The target is an Activator of Hsp90 ATPase homologue 1/2-like C-terminal domain-containing protein from Bacillales.

Target sequence: MEVPRQGLLPDIRMMQVVDFPIQKVWEAIATSEGIAAWFMLNDFKPALGHMFFVDASPIGLIPCKVTLIDPPNRLSYEWGKDWLLTFELRDLDGQTELTVVHSGWDVNKVAESGRTHTVAHEKLSLAWTVLINRLVRRAIKK

Starting nanobody, numbered sequentially along the chain rather than by an antibody scheme: QVQLVESGGGLVQAEGSLRLSCLVSGDISDSYVLGWYRQAPGKQREFVARIFSNDLTSYADSVRGRFTISKDNSKKTLYLQMGSLQPEDTAVYYCRLISESDYWGQGTQVTVSS

The two are predicted to dock like this:
């Protein structure tokens, strides 16, 4: 186990097995309509290097950029100035292992919300459980 | 290189309607957000409505149901249809384009009399 460097917070990592085929879960994370159902309004396109915006009200519009896309298994995009969101899907015989990694944390930085990264990290560590639940209910089951 | 020119403001009585236009000139990327903001005297500029390049929209709570944002890509024009206007809607209305850079128009005055 690697000890975090001074000035850094650990990645937020969440894993959940979802009782749906990998292609259904992929559509929830890698289409504008899917992302809008559980996360934020956006103009995402599933193309490497594509810049897009998400509506993180009340914070405002946040620029994002696709940094990795390997359908149906992996998607990463930058979220704002500091953060990277990574989604990894693995087929488990008709079910899907969904892993979400939220990285780029630094105790010396302030997020777009105006909160320190330390405060935001605590809140988002809890919030990702709620967001993954929304993904299943709103983007996949629909 | 991008310019935004608002038009359509003016004086209108309460419960009336206005349609604002914003002509967008220059080249813009495939991903962008167009929006309307407003600034009343003595207040900070506030968000009113926005439309994404893929036509998704969102609205401030204070205007939801009364205002409609739209765009016409062939005319490179952003619109704000304002209905059920109230004196509280009196402000300078600004067009904004967010893309690789952040652009603002000059503003157009909307005045709603009681």
């Amino acid at each position: 186990m690697e000890v975090p460097r001074q000035g850094l917070l650990p990645d937020i990592r969440m894993m959940q097995v979802v009782d749906f085929p990998i292609q259904k879960v992929w559509e929830a994370i890698a289409t504008s309509e899917g992302i809008a159902a559980w996360f934020m309004l956006n103009d995402f396109k599933p193309a490497l290097g594509h810049m897009f915006f998400v509506d993180a009200s009340p914070i405002g519009l946040i620029p994002c950029k696709v940094t990795l896309i390997d359908p149906p298994n992996r998607l990463s995009y930058e979220w704002g100035k500091d953060w990277l969101l990574t989604f990894e899907l693995r087929d488990l015989d008709g079910q899907t292992e969904l892993t979400v990694v939220h990285s780029g944390w630094d105790v010396n930085k302030v997020a777009e919300s105006g909160r320190t990264h330390t405060v935001a990290h605590e809140k988002l560590s809890l919030a990702w459980t709620v967001l993954i639940n929304r993904l299943v209910r709103r983007a996949i089951k629909k | 290189q991008v310019q935004l020119v608002e038009s359509g403001g003016g004086l209108v009585q309460a419960e009336g309607s206005l349609r604002l236009s914003c002509l967008v000139s220059g080249d813009i990327s495939d991903s962008y957000v167009l929006g309307w903001y407003r600034q009343a005297p003595g207040k900070q500029r506030e968000f009113v409505a926005r439309i994404f390049s893929n036509d998704l929209t969102s609205y401030a709570d204070s205007v939801r149901g009364r205002f409609t944002i739209s765009k016409d890509n062939s005319k490179k024009t952003l619109y704000l249809q304002m209905g059920s206007l109230q004196p509280e809607d009196t402000a300078v209305y600004y067009c904004r384009l967010i893309s690789e850079s952040d652009y603002w128009g000059q503003g157009t005055q909307v005045t709603v009399s009681s």

Every structure and effect described here comes from a computational prediction, and none has been measured.

## Round 1: Y32F

With Y32F in CDR1, the model finds the nanobody about as likely to bind as before. Binder Tyr32 only grazes the target's Asp43 and Phe53, and phenylalanine does the same. The hydroxyl appears to contribute little, and the baseline stays unchanged.

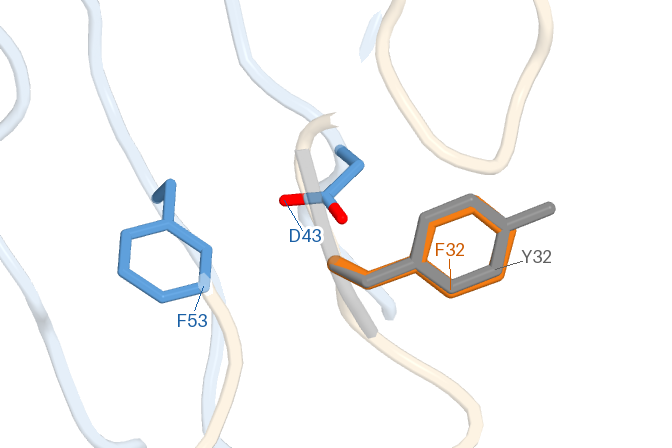
Y32F beside target Asp43 and Phe53, with the old side chain in gray, the new one in orange and target residues in blue. Throughout, dashed lines are the polar contacts of just the one model drawn; only those that persist from model to model count as bonds in the text.

## Round 2: N54D

N54D, in CDR2, makes binding far less likely by the model. Binder Asn54 hydrogen-bonds to target Ser32 and the backbone of Asn42 while resting against Asp43. The variant has no reliable pose, so its contacts are unknown. Aspartate keeps the shape but cannot donate a side-chain hydrogen bond, and it would probably be repelled by Asp43.

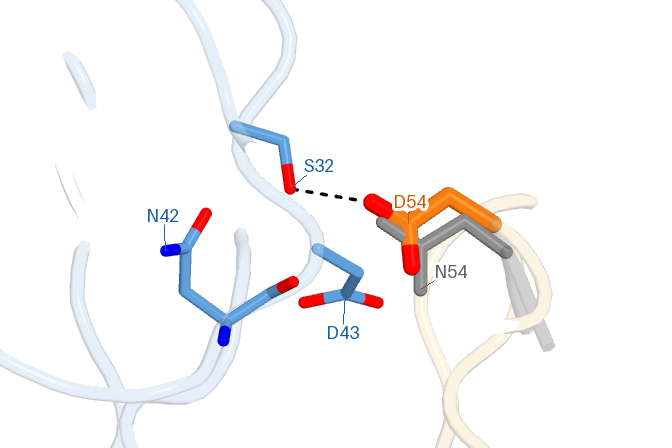
N54D with target Ser32, Asn42 and Asp43.

## Round 3: N54F

The model rates N54F much less likely to bind than the baseline, and cannot place it with confidence. A phenyl ring can make none of the asparagine's hydrogen bonds to target Ser32 and Asn42, and it needs more room. Since both a similarly sized acid and a large hydrophobe fare poorly, the amide itself seems to matter.

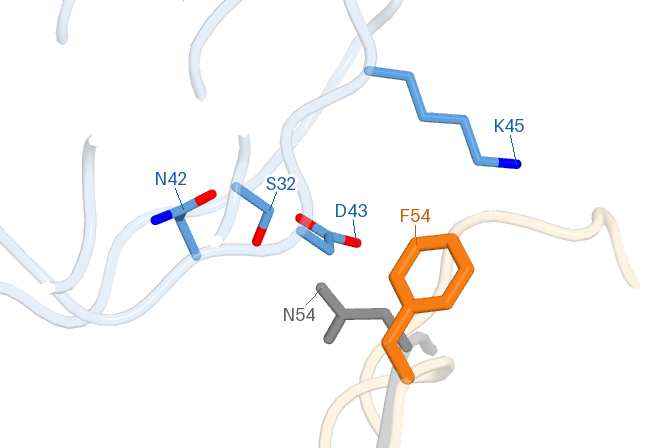
N54F among target Ser32, Asn42, Asp43 and Lys45.

## Round 4: V33S

Predicted binding becomes less likely with V33S in CDR1. Binder Val33 lies against Phe53 and Leu61, hydrophobic residues on the target's strands. No dependable pose emerges for the serine variant, but a smaller, polar side chain would plausibly cover this patch less well. Valine stays.

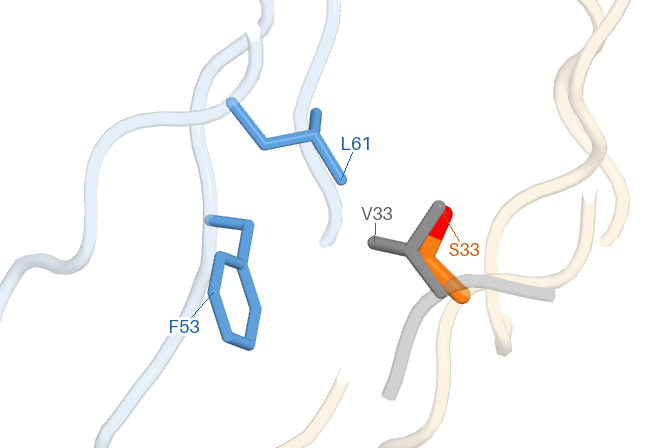
V33S next to target Phe53 and Leu61.

## Round 5: S53W

S53W gives a design that the model considers less likely to bind. Binder Ser53, in CDR2, hydrogen-bonds to target Asp43, a natural pairing of a small hydroxyl with a carboxylate. Tryptophan removes that hydroxyl and adds considerable bulk. Either could be responsible, and the variant's pose is too uncertain to tell which.

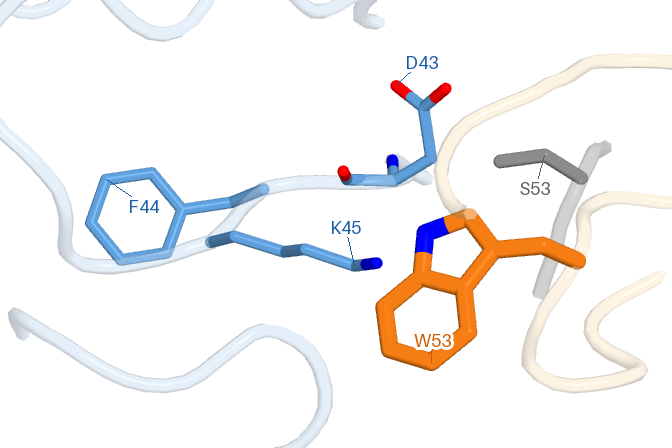
S53W with target Asp43, Phe44 and Lys45.

## Round 6: F52Y

F52Y sharply lowers the modelled likelihood of binding. Binder Phe52 is a central CDR2 contact, fitting against the target's Leu41, Asn42 and Asp43 loop as well as Phe53 and Leu61. Tyrosine adds only a hydroxyl, yet the model no longer settles on a pose. The site may have neither room nor a hydrogen-bonding partner for that extra group.

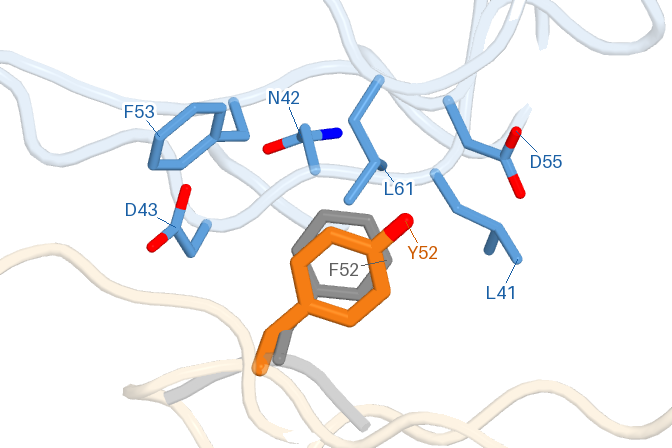
F52Y amid target Leu41, Asn42, Asp43, Phe53, Asp55 and Leu61.

## Round 7: S31I

By the model, the CDR1 mutation S31I leaves the nanobody far less likely to bind. Binder Ser31 hydrogen-bonds to target Asp43 and to the backbone of Met51, tying CDR1 to both a loop and a strand. The variant cannot be positioned reliably. Isoleucine has no polar side-chain group to offer these partners, and its branched shape may crowd them.

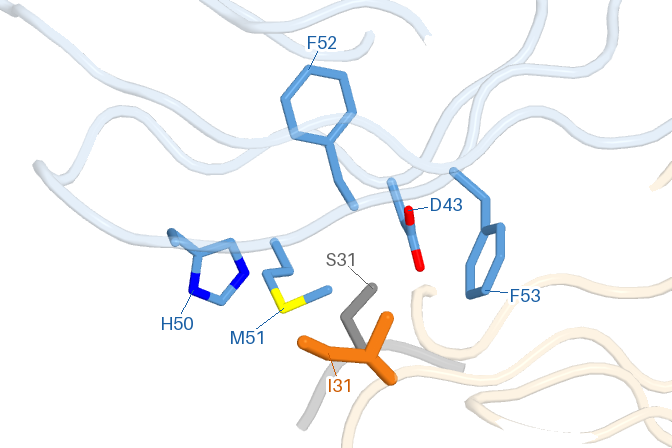
S31I near target Asp43, His50, Met51, Phe52 and Phe53.

## Round 8: F52T

Binding is predicted to be much less likely with F52T, and the resulting pose is uncertain. Threonine is probably too short to reach from the target's Leu41 loop across to Phe53 and Leu61, as the binder's phenylalanine does. Together with the tyrosine result, this suggests a site that needs filling with a closely matched, nonpolar shape.

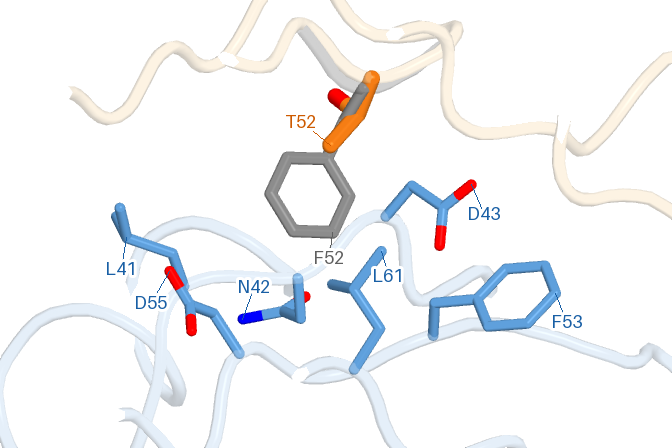
F52T laid onto the earlier design's pose, with target Leu41, Asn42, Asp43, Phe53, Asp55 and Leu61.

## Round 9: Y32D

Y32D is far less likely to bind, according to the model, which finds no convincing pose for it. The light contacts of binder Tyr32 with target Asp43 and Phe53 do not explain so large a drop. Because phenylalanine is tolerated, the ring may help support CDR1, or a negative charge may be unwelcome near Asp43.

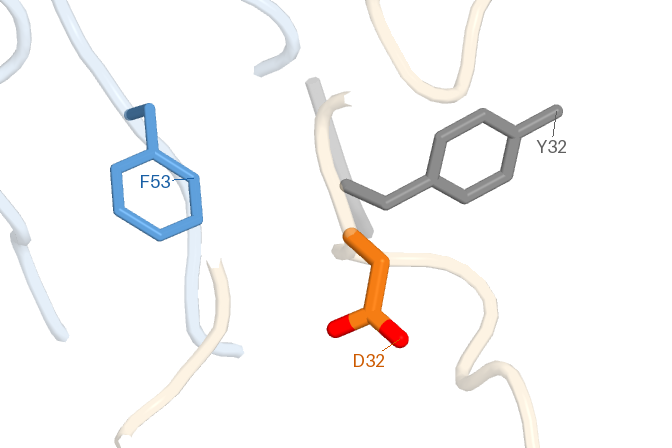
Y32D beside target Phe53.

## Round 10: Y32F, I98T and S99A

Combining Y32F in CDR1 with I98T and S99A in CDR3 makes the design more likely to bind in the model. Binder Ile98 rests on target Phe53, whereas Thr98 lies against both Phe53 and Leu61. Binder Phe32 still only brushes target Asp43 and Phe53, and Ala99, like the serine before it, scarcely reaches Phe53.

Threonine keeps isoleucine's branching in a smaller side chain, which may let CDR3 settle differently on the hydrophobic patch. Y32F alone makes no evident difference, but neither CDR3 mutation is tested separately, so the gain belongs to the set. All three enter the baseline.

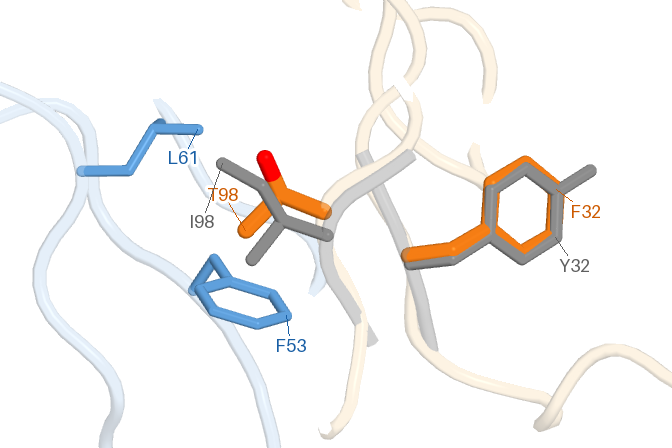
I98T and Y32F with target Phe53 and Leu61.

## Round 11: F52L

Against the new baseline, F52L brings a large fall in the predicted likelihood of binding. Binder Phe52 here contacts target Leu41, Asn42, Asp43, Phe53, Asp55 and Leu61, while leucine retains only Asn42 and Asp43. Hydrophobicity alone is apparently insufficient. The flat phenyl ring seems to bridge the loop and strands in a way leucine cannot, so it is kept.

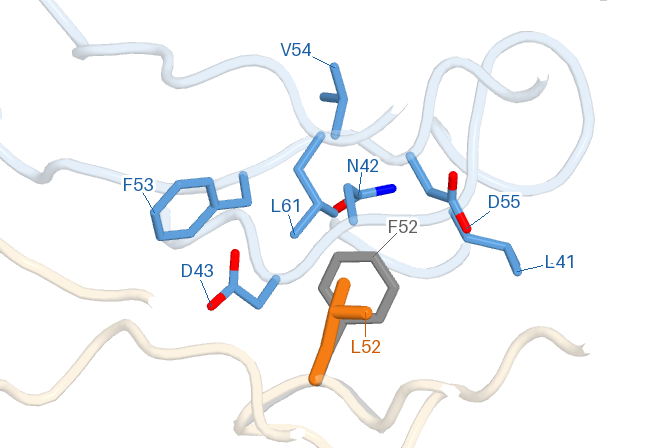
F52L surrounded by target Leu41, Asn42, Asp43, Phe53, Val54, Asp55 and Leu61.

## Round 12: L56Q

The model judges the nanobody more likely to bind with L56Q in CDR2. Binder Leu56 makes only glancing contact with target Ser32, Leu41 and Asn42. Glutamine hydrogen-bonds to Ser32, on a helix, and to the backbone of Asn42. Its amide probably helps by engaging polar groups that leucine can only sit near. The mutation is carried forward.

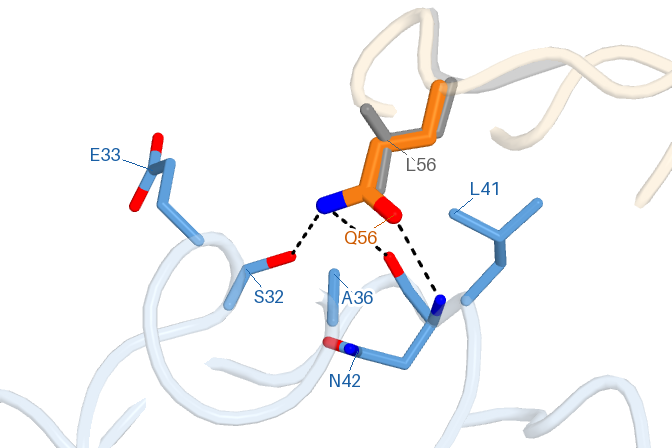
L56Q with target Ser32, Glu33, Ala36, Leu41 and Asn42.

## Round 13: S58G

S58G, also in CDR2, raises the modelled likelihood of binding. Binder Ser58 is only marginally in touch with target Leu41 and Asp55, and glycine keeps just the faint Leu41 contact. The new interactions appear nearby. Binder Arg50 now packs against target Asp55, its salt-bridge partner, and binder Gln56 gains a hydrogen bond to the backbone of target Ser32.

Removing the side chain may give these neighbours room, or let the binder's backbone adjust. Gly58 joins the baseline.

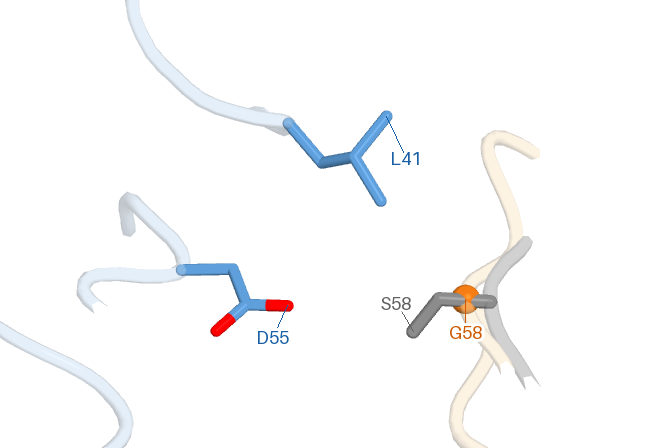
S58G near target Leu41 and Asp55.

## Round 14: Q56L

Restoring leucine with Q56L makes the design much less likely to bind, by the model. Binder Gln56 hydrogen-bonds to target Ser32 and to the backbones of Ser32 and Asn42, and it leans on Leu41. Leucine gives these up for loose contact with Ser32, Ala36, Leu41 and Asn42. The reversal supports the amide's importance with Gly58 present too, and glutamine stays.

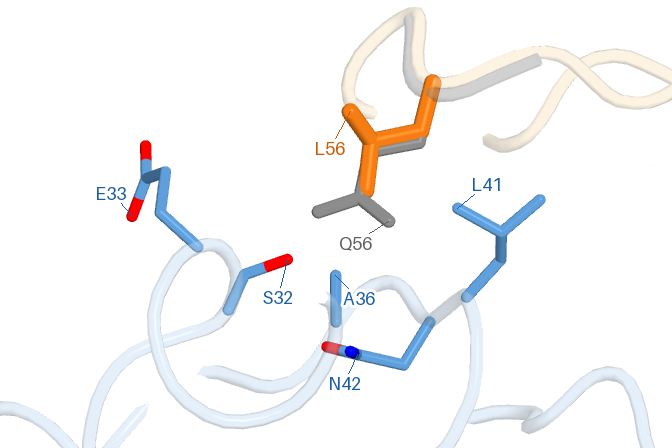
Q56L with target Ser32, Glu33, Ala36, Leu41 and Asn42.

## Round 15: S31D

For S31D, the model puts the chance of binding far below the baseline's. Binder Ser31 hydrogen-bonds to target Asp43 and the Met51 backbone, whereas aspartate brings a negative charge close to Asp43. Binder Ser53 also loses its hydrogen bond to Asp43, so the disturbance reaches CDR2. Repulsion is a likely contributor, though the isoleucine result suggests that losing the small hydroxyl is costly even without a charge.

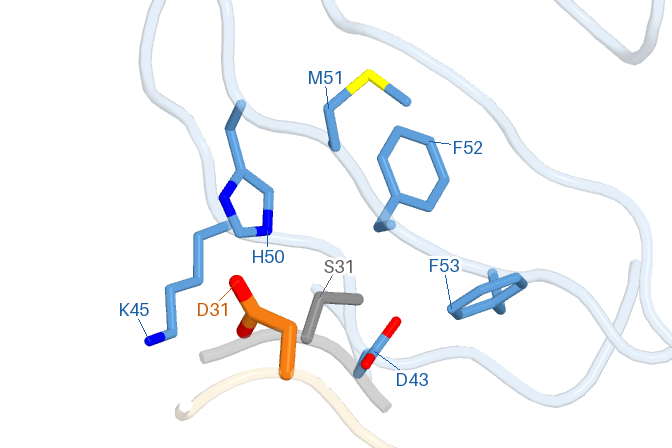
S31D among target Asp43, Lys45, His50, Met51, Phe52 and Phe53.

## Round 16: Q56Y

With Q56Y, the computed likelihood of binding drops steeply. Binder Tyr56 lies against target Ala36 and Leu41 but makes none of glutamine's hydrogen bonds to Ser32 and Asn42. Its hydroxyl, at the tip of a rigid ring, is presumably out of position to replace the amide. As with leucine, nonpolar contact does not appear to compensate, and the baseline keeps Gln56.

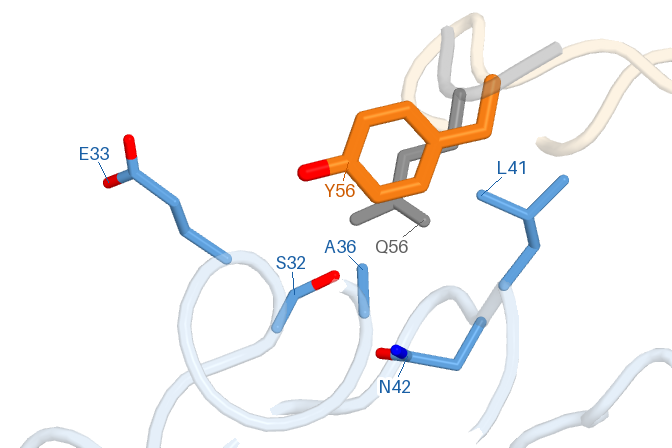
Q56Y with target Ser32, Glu33, Ala36, Leu41 and Asn42.

## The best design

The best design carries Y32F, L56Q, S58G, I98T and S99A. By the model, it is far more likely to bind than the starting nanobody, and its interface is predicted with confidence.

Final sequence: QVQLVESGGGLVQAEGSLRLSCLVSGDISDSFVLGWYRQAPGKQREFVARIFSNDQTGYADSVRGRFTISKDNSKKTLYLQMGSLQPEDTAVYYCRLTAESDYWGQGTQVTVSS

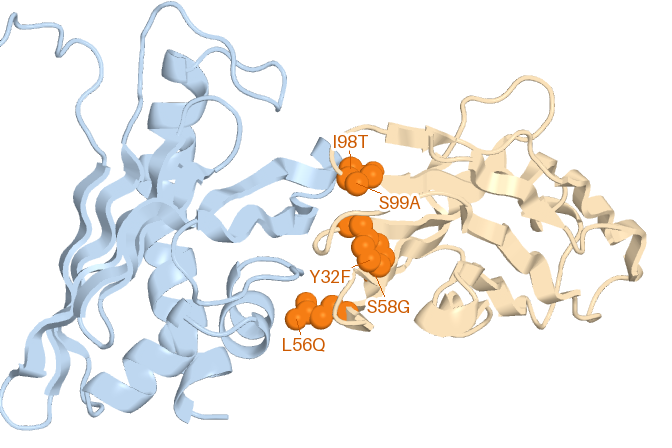
The whole final complex, with the target in pale blue, the binder in pale orange and the side chains that differ from the start as orange spheres.

## What this target wants

The predictions favor a closely fitted hydrophobic centre. Binder Phe52 spans the target's Leu41 to Asp43 loop and the strand surface around Phe53 and Leu61, and tyrosine, threonine and leucine are all poor substitutes. Binder Val33 and Thr98 cover the same Phe53 and Leu61 patch, although Thr98 is supported only together with Phe32 and Ala99.

Around that centre, the model prefers neutral hydrogen-bonding side chains. Serines at binder positions 31 and 53 engage target Asp43, while the amides of binder Asn54 and Gln56 engage target Ser32 and the Asn42 backbone. Binder Arg50 pairs with target Asp55 but is never mutated, so its importance is untested. Glycine is favored over serine at binder position 58, and either tyrosine or phenylalanine suits position 32.

The predictions argue against aspartate at binder positions 31, 32 and 54, all near target Asp43. They also disfavor serine at binder position 33, and large or hydrophobic replacements for the polar side chains at 31, 53, 54 and 56.